Fitting a nanobody to the antitoxin HipB

The nanobody in this post covered a mostly helical patch on HipB, an antitoxin from Gammaproteobacteria. Two stretches of the target's chain came together there, forming a hydrophobic surface of leucine, isoleucine, valine and alanine with charged side chains around its rim. Every structure and outcome described here was predicted by computer, and none was tested in the lab.

Target sequence: MQITSAKMLANAVRDQRKAQKITQSDTAKLVGIKQTTVSAFENMPEGTKVDTLFKLLAALDLELHVQPRNSNTETQNSNQKWNEEW

Starting nanobody: QVQLVESGGGLVQAGGSLRLACIASGRTISRYNMAWFRQAPGKEREFVAAISRTGDFTYYGESVKGRFTISRDNAKNTVYLQMNRLKPEDTAVYFCAARKGAFANIRDEAKIDFWGQGTQVTVSS

Computed backbone of the complex, before any changes:
Amino acid sequence: MQITSAKMLANAVRDQRKAQKITQSDTAKLVGIKQTTVSAFENMPEGTKVDTLFKLLAALDLELHVQPRNSNTETQNSNQKWNEEW
Amino acid sequence: QVQLVESGGGLVQAGGSLRLACIASGRTISRYNMAWFRQAPGKEREFVAAISRTGDFTYYGESVKGRFTISRDNAKNTVYLQMNRLKPEDTAVYFCAARKGAFANIRDEAKIDFWGQGTQVTVSS
């Protein structure tokens, strides 16, 4: 999933938590943060510390991958396919 | 497939210490959240301690917090439980457990993917 904003990240994390049927309280408890901190991330992620984000990721079995912002040209087709359909 | 083998159990007097080890084979434990559970005679299995796959987070049951320490050594494919100030109430079979899924669910024994066979710990008064 390509994530380019704090709100997209918060939505993706919340959706993953709900898909696993894990409560905000259980998420918070296992990594030593408050349930209100989890709620704040899910609703207002712009103010969340990076350390808190990684605690949430660990609790939910998620990891981050950082990649260049260029998904349309990463495939081998990008070399050929597009420019010949003119 | 992961096989988990516990060791280090035995008889100890109250106030003493034991260190349990759980050695995994078949797969590296670096991708698993790990936990210890215990079952006393006539009781349901209960959660003791958990450690996240990277080792960054630990969580303890209230009855053992401050006395027990969970740790992991991924290079040796091993999880440890250091048990200090042991009480007769700590007498149980101790099980190592591995969960591939979320750490937040590690206390739910129904969500555990692999179990060890258990090691007996007996604390005499």
């Amino acid at each position: 999933m390509q994530i380019t904003s704090a709100k997209m990240l918060a939505n993706a994390v919340r959706d993953q938590r709900k898909a696993q049927k894990i409560t905000q309280s259980d998420t918070a408890k296992l990594v030593g943060i408050k349930q209100t901190t989890v709620s704040a991330f899910e609703n207002m992620p712009e103010g969340t510390k990076v350390d808190t984000l990684f605690k949430l990721l660990a609790a939910l079995d998620l990891e981050l991958h950082v990649q260049p912002r260029n998904s349309n040209t990463e495939t081998q087709n990008s070399n050929q396919k597009w420019n010949e359909e003119w | 497939q992961v096989q988990l083998v516990e060791s280090g159990g035995g008889l100890v007097q109250a106030g003493g210490s034991l260190r349990l080890a759980c050695i995994a084979s078949g797969r590296t434990i670096s991708r698993y959240n790990m936990a210890w559970f215990r079952q006393a005679p006539g009781k349901e299995r209960e959660f003791v301690a958990a450690i996240s796959r990277t080792g960054d987070f630990t969580y303890y049951g209230e009855s053992v917090k401050g006395r027990f320490t969970i740790s992991r050594d991924n290079a040796k494919n091993t999880v440890y439980l250091q048990m200090n100030r042991l009480k007769p109430e700590d007498t149980a079979v101790y099980f190592c457990a591995a969960r591939k899924g979320a750490f937040a669910n590690i206390r739910d024994e129904a969500k555990i993917d692999f179990w060890g066979q258990g090691t007996q710990v007996t604390v005499s008064s």

Residues are numbered sequentially along each chain, without an antibody numbering scheme. At the start, the binder's CDR3 loop lay across target residues I22, L30, A59 and L60, while CDR2 covered K29, L30, V31, K55 and A58. Salt bridges joined binder R53 to target D61 and binder R107 to target D26. Each variant was built on the best design so far and compared with it.

The first variant combined Y59V and I106R. Binder Y59 rested against target K29 and L30, and binder I106 grazed L30. The pair was predicted to destabilize the complex severely, and no reliable binding arrangement emerged. Valine may be too short to replace the ring, and arginine may have brought unwelcome charge to a hydrophobic spot. Neither change was kept.

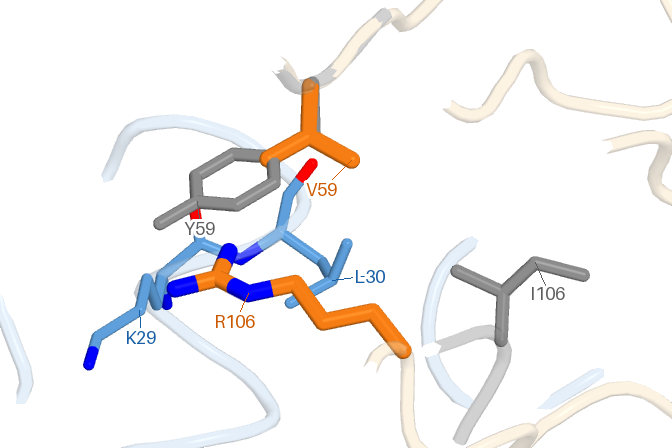
Y59V and I106R laid onto the earlier design's pose near target K29 and L30, with old side chains in gray, new ones in orange and target residues in blue. Throughout, dashed lines are the polar contacts of just the one model drawn; only those that persist from model to model count as bonds in the text.

Next came T58V and Y59M, at a threonine that just reached target L30 and the tyrosine beside it. Predicted binding was sharply reduced, and the binder could not be placed with confidence. Methionine is long and hydrophobic, but perhaps a poor substitute for a flat ring against K29 and L30. The valine could also have been responsible.

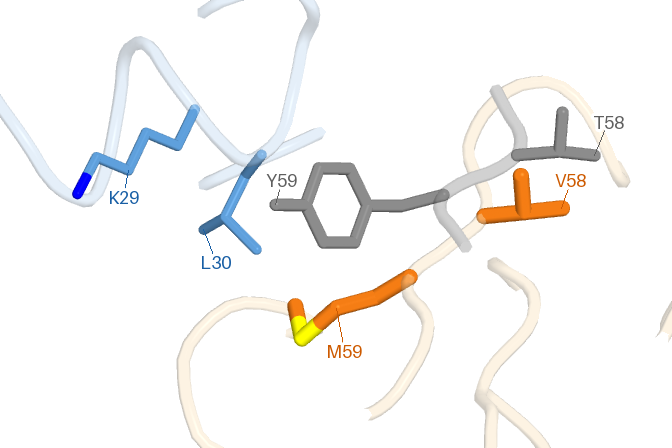
T58V and Y59M beside target K29 and L30.

F57Y added a hydroxyl to a CDR2 ring that sat against target V31, K55 and A58. This single change was predicted to stabilize the complex, and it gave a new best design so far. Tyrosine touched the same residues, so the contacts did not explain the gain. A polar tip may simply suit a ring at the edge of the patch.

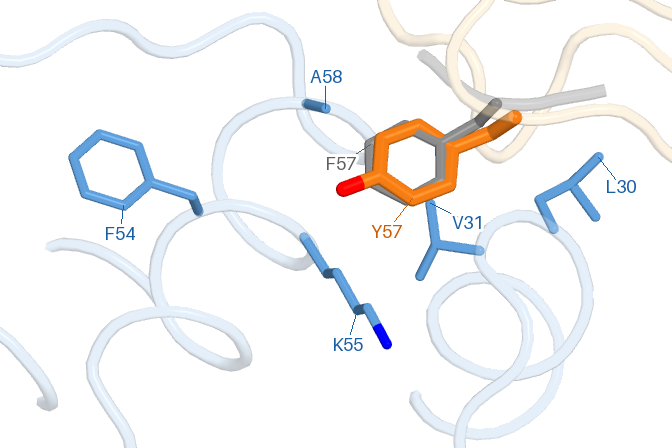
F57Y with target V31, K55 and A58 among the surrounding residues.

The following variant carried F103M and A104F in CDR3. Binder F103 lay against target L30 and A104 against I22 and A59, and both formed main-chain hydrogen bonds with A59. Predicted binding fell steeply, leaving no trustworthy model of the complex. With the backbone held so close to the target, position 104 probably had no room for a ring, though losing the ring at 103 may have mattered too.

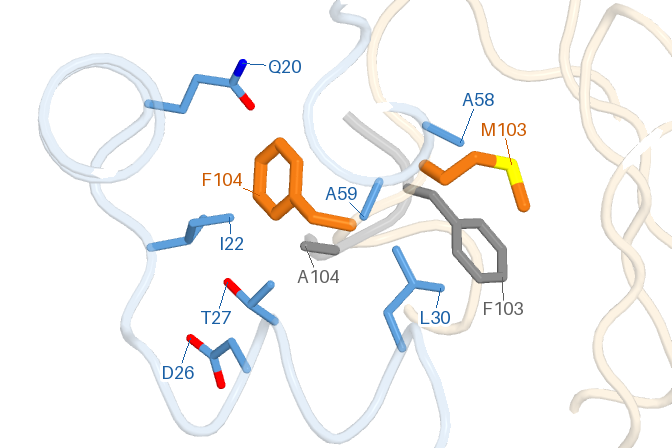
F103M and A104F near target I22, L30 and A59.

R31S and R99Q replaced two binder arginines. R31, in CDR1, had no lasting contact with the target, and R99 only brushed target Q20. Predicted binding improved, and both changes were carried forward. Neither new residue held a contact, so the cause was unclear. Shedding positive charge near a target rim bearing several lysines is one possibility.

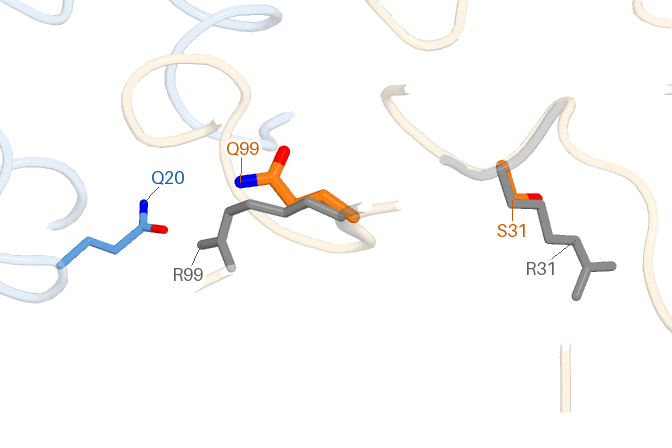
R31S and R99Q, with target Q20 drawn.

N33H was then paired with F103W. Binder N33 stayed clear of the target, while F103 leaned on L30 and bonded to the backbone of A59. Predicted binding was essentially unchanged, so the variant was set aside. H33 formed a hydrogen bond to target D61. W103 kept the old contacts, nestled against A59, and added hydrogen bonds to the backbone of L30 and, through its own backbone, to D61. Binder Y57 lost touch with K55, however, which may have offset these additions.

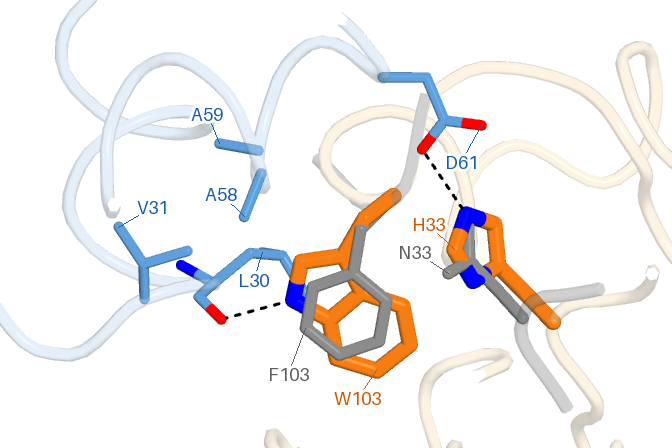
N33H and F103W with target L30, A59 and D61.

Another variant joined F103W, at the ring beside target L30, to R107K. Binder R107 formed the salt bridge with D26, despite lying near the like charge of target K29. The result was a large drop in predicted binding. W103 again bonded to the L30 backbone, but K107 barely reached D26 and L30, and Y57 slipped off A58. Since tryptophan had just been tolerated, the lost salt bridge was the likelier cause. Lysine has arginine's charge but less reach and fewer hydrogen bond donors.

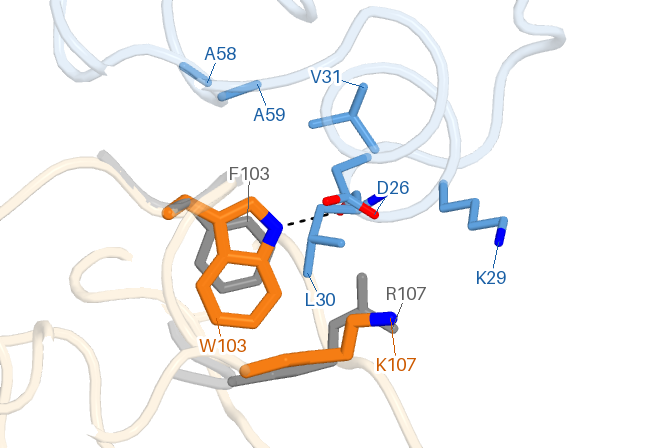
F103W and R107K near target D26, K29, L30 and A59.

R107K was also tried with A110E, changing the partner of target D26 along with an alanine that had no regular target contact. These changes were predicted to destabilize the complex greatly, and no dependable pose was found. The glutamate's role was unknown, but the result again suggested that position 107 needed arginine.

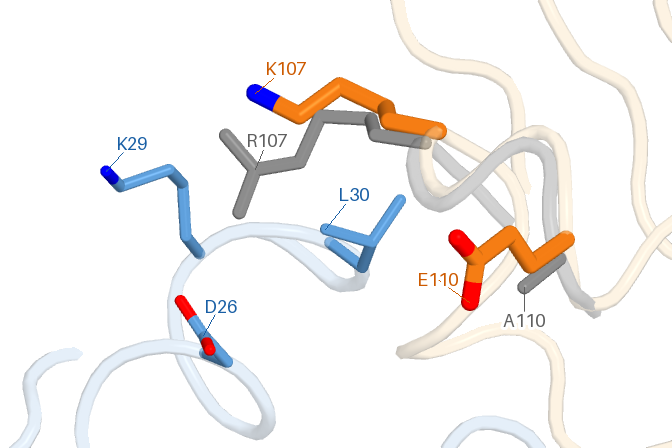
R107K and A110E near target D26, K29 and L30.

F103W then appeared with N105G. The phenylalanine contacted target L30 and A59 as before, and binder N105 sat against I22. Together they improved predicted binding, and this became the best design so far. W103 touched L30 and A59 and hydrogen bonded to the L30 backbone, as an indole NH can and a phenyl ring cannot. G105 only skimmed I22. Elsewhere, binder R107 settled against L30 and binder K111 bonded to the backbone of target K21, while Y57 left K55. Glycine may have let the loop adjust around the larger ring, although neither change was tested alone.

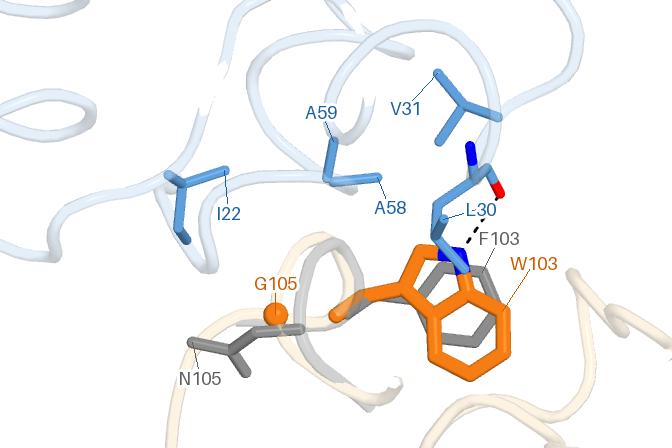
F103W and N105G with target I22, L30 and A59.

R53K and I106D altered the binder's salt bridge to target D61 and an isoleucine that by now pressed against L30. Predicted binding was heavily reduced, with no convincing placement of the binder. Aspartate is costly to bury against leucine, and it might also have been repelled by target D26. The lysine's share could not be separated out here.

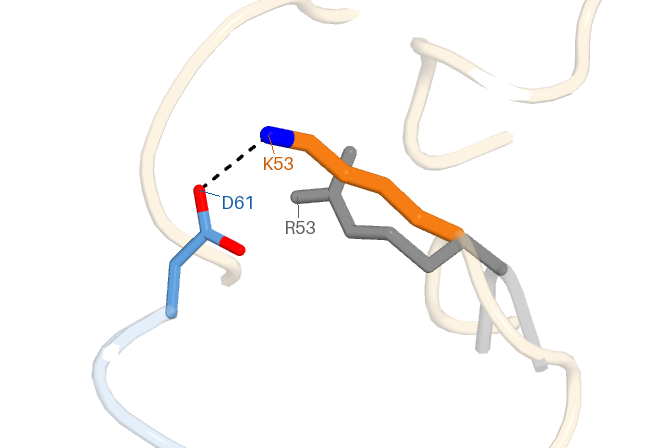
R53K beside target D61.

A102L and A104T enlarged two CDR3 alanines. Binder A102 touched target L60, and A104 fitted against I22, T27 and A59 while bonding to the A59 backbone. The model predicted strong destabilization and could not settle on an interface. Both methyl groups probably occupied tight spaces, where a bigger side chain could push the loop away.

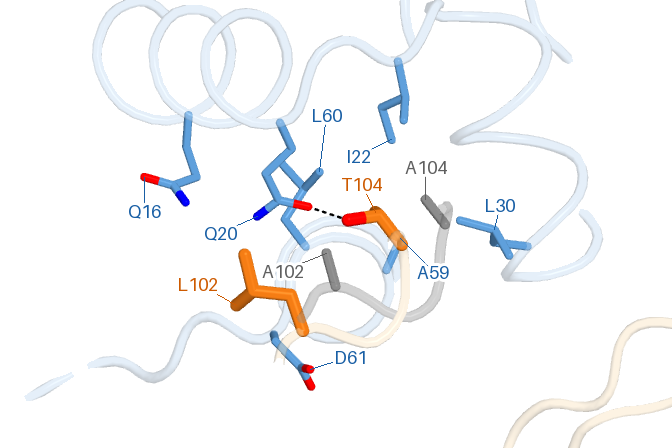
A102L and A104T near target I22, A59 and L60.

N33H returned alongside Q99S, at two binder positions with no consistent target contact. This variant was predicted to stabilize the complex, and both changes were kept. H33 lay against target D61 and hydrogen bonded to it, while S99 stayed off the target. The backbone of W103 also bonded to D61, and binder K111 lost its bond to K21. Better engagement of D61 is a plausible reason, but N33H had earlier been part of a neutral variant, so S99 or the changed CDR3 may have contributed.

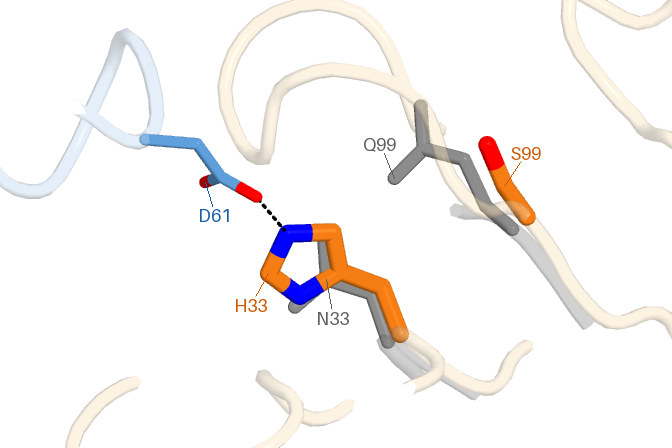
N33H and Q99S with target D61.

R53K was next combined with I106L. Binder R53 now made only glancing contact with target D61, and I106 still rested on L30. Predicted binding stayed about the same, and the changes were not adopted. K53 formed a salt bridge with D61, L106 drifted from the target, and K111 switched its hydrogen bond from the backbone of Q20 to that of K21. Gains and losses may have cancelled. The tolerance for lysine here made I106D the stronger suspect in the earlier R53K variant.

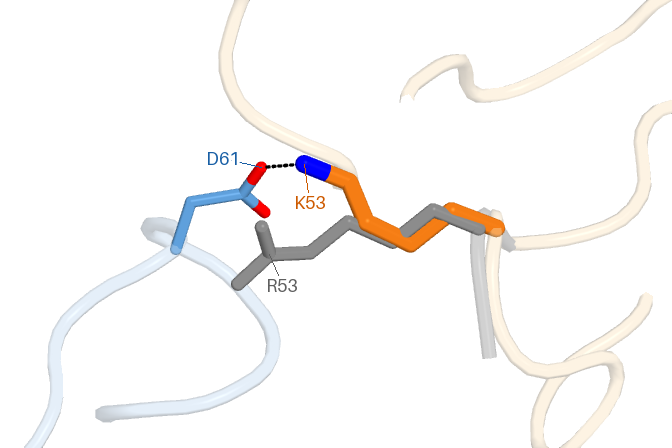
R53K next to target D61.

A102L and K111G changed two binder residues that hydrogen bonded to target Q20. A102 did so through its own backbone while touching L60, and K111 reached the backbone of Q20. Predicted binding dropped drastically, and the pose became uncertain. Leucine may again have crowded position 102, though glycine also removed the lysine that made the other bond.

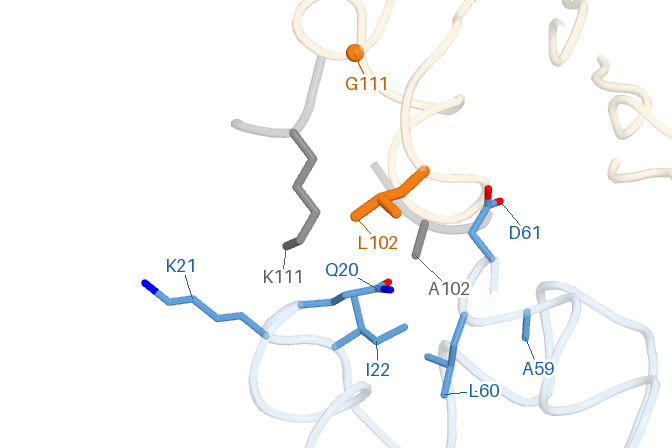
A102L and K111G near target Q20, L60 and D61.

G101A and G105P replaced two CDR3 glycines, which lightly touched target D61 and I22 respectively. The complex was predicted to be much less stable, and no credible arrangement was found. Glycine allows backbone angles that alanine disfavors and proline forbids, so either change could have distorted the loop.

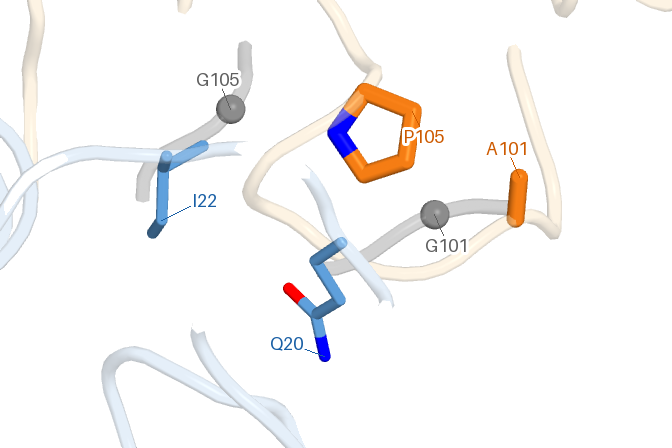
G101A and G105P near target Q20 and I22.

R53L and Y59W changed the arginine at the fringe of target D61 and the tyrosine on K29 and L30. Predicted binding was greatly reduced, without a reliable pose. Leucine offered nothing to an acidic neighbor, and tryptophan may have been the wrong shape for the tyrosine's site. Either could account for the loss.

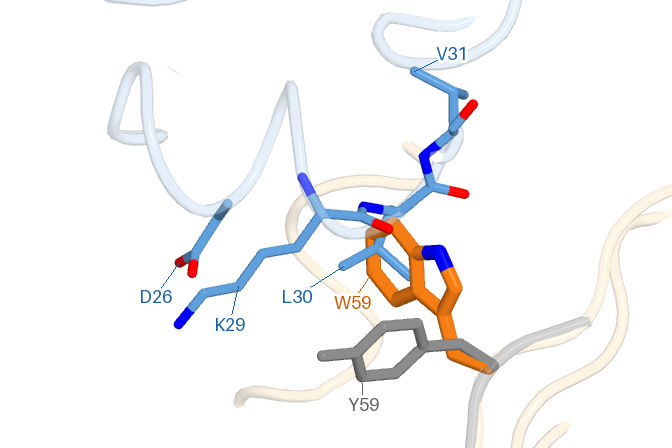
Y59W laid onto the earlier design's pose near target K29 and L30.

The best design overall came from the N33H and Q99S variant. Relative to the start it carried R31S, N33H, F57Y, R99S, F103W and N105G. Its predicted binding was much improved, and its interface was modelled with confidence.

Final nanobody: QVQLVESGGGLVQAGGSLRLACIASGRTISSYHMAWFRQAPGKEREFVAAISRTGDYTYYGESVKGRFTISRDNAKNTVYLQMNRLKPEDTAVYFCAASKGAWAGIRDEAKIDFWGQGTQVTVSS

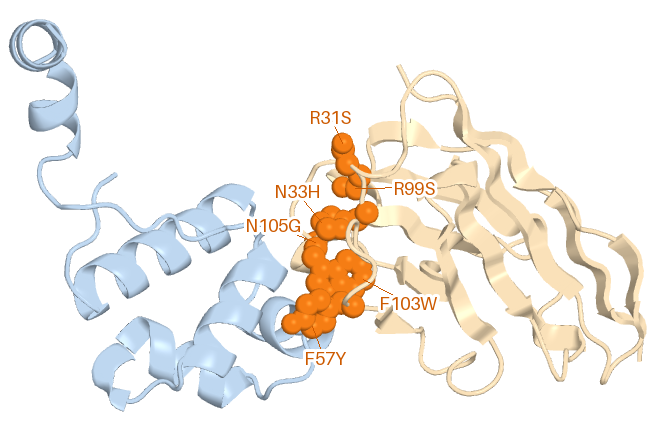
The final complex, with the target in pale blue, the binder in pale orange and side chains that differ from the start as orange spheres.

For this surface of HipB, the predictions favored a close-fitting CDR3, with small alanines at binder positions 102 and 104 and main-chain hydrogen bonds to target A59. Between them, tryptophan at 103 could both cover L30 and bond to its backbone. Glycines at 101 and 105 and a hydrophobic residue at 106 completed the loop. In CDR2, tyrosine suited position 57, over target V31 and A58, and position 59, over K29 and L30. At the rim, the favored design offered R107 to target D26, H33 to D61 and K111 to the backbone of Q20, with arginine or lysine at 53 and small neutral residues at 31 and 99.

The predictions disfavored variants that enlarged 102 or 104, stiffened the loop's glycines, put a charge at 106, swapped R107 for lysine or replaced Y59. All of those changes came in pairs, so the evidence against any one of them is indirect.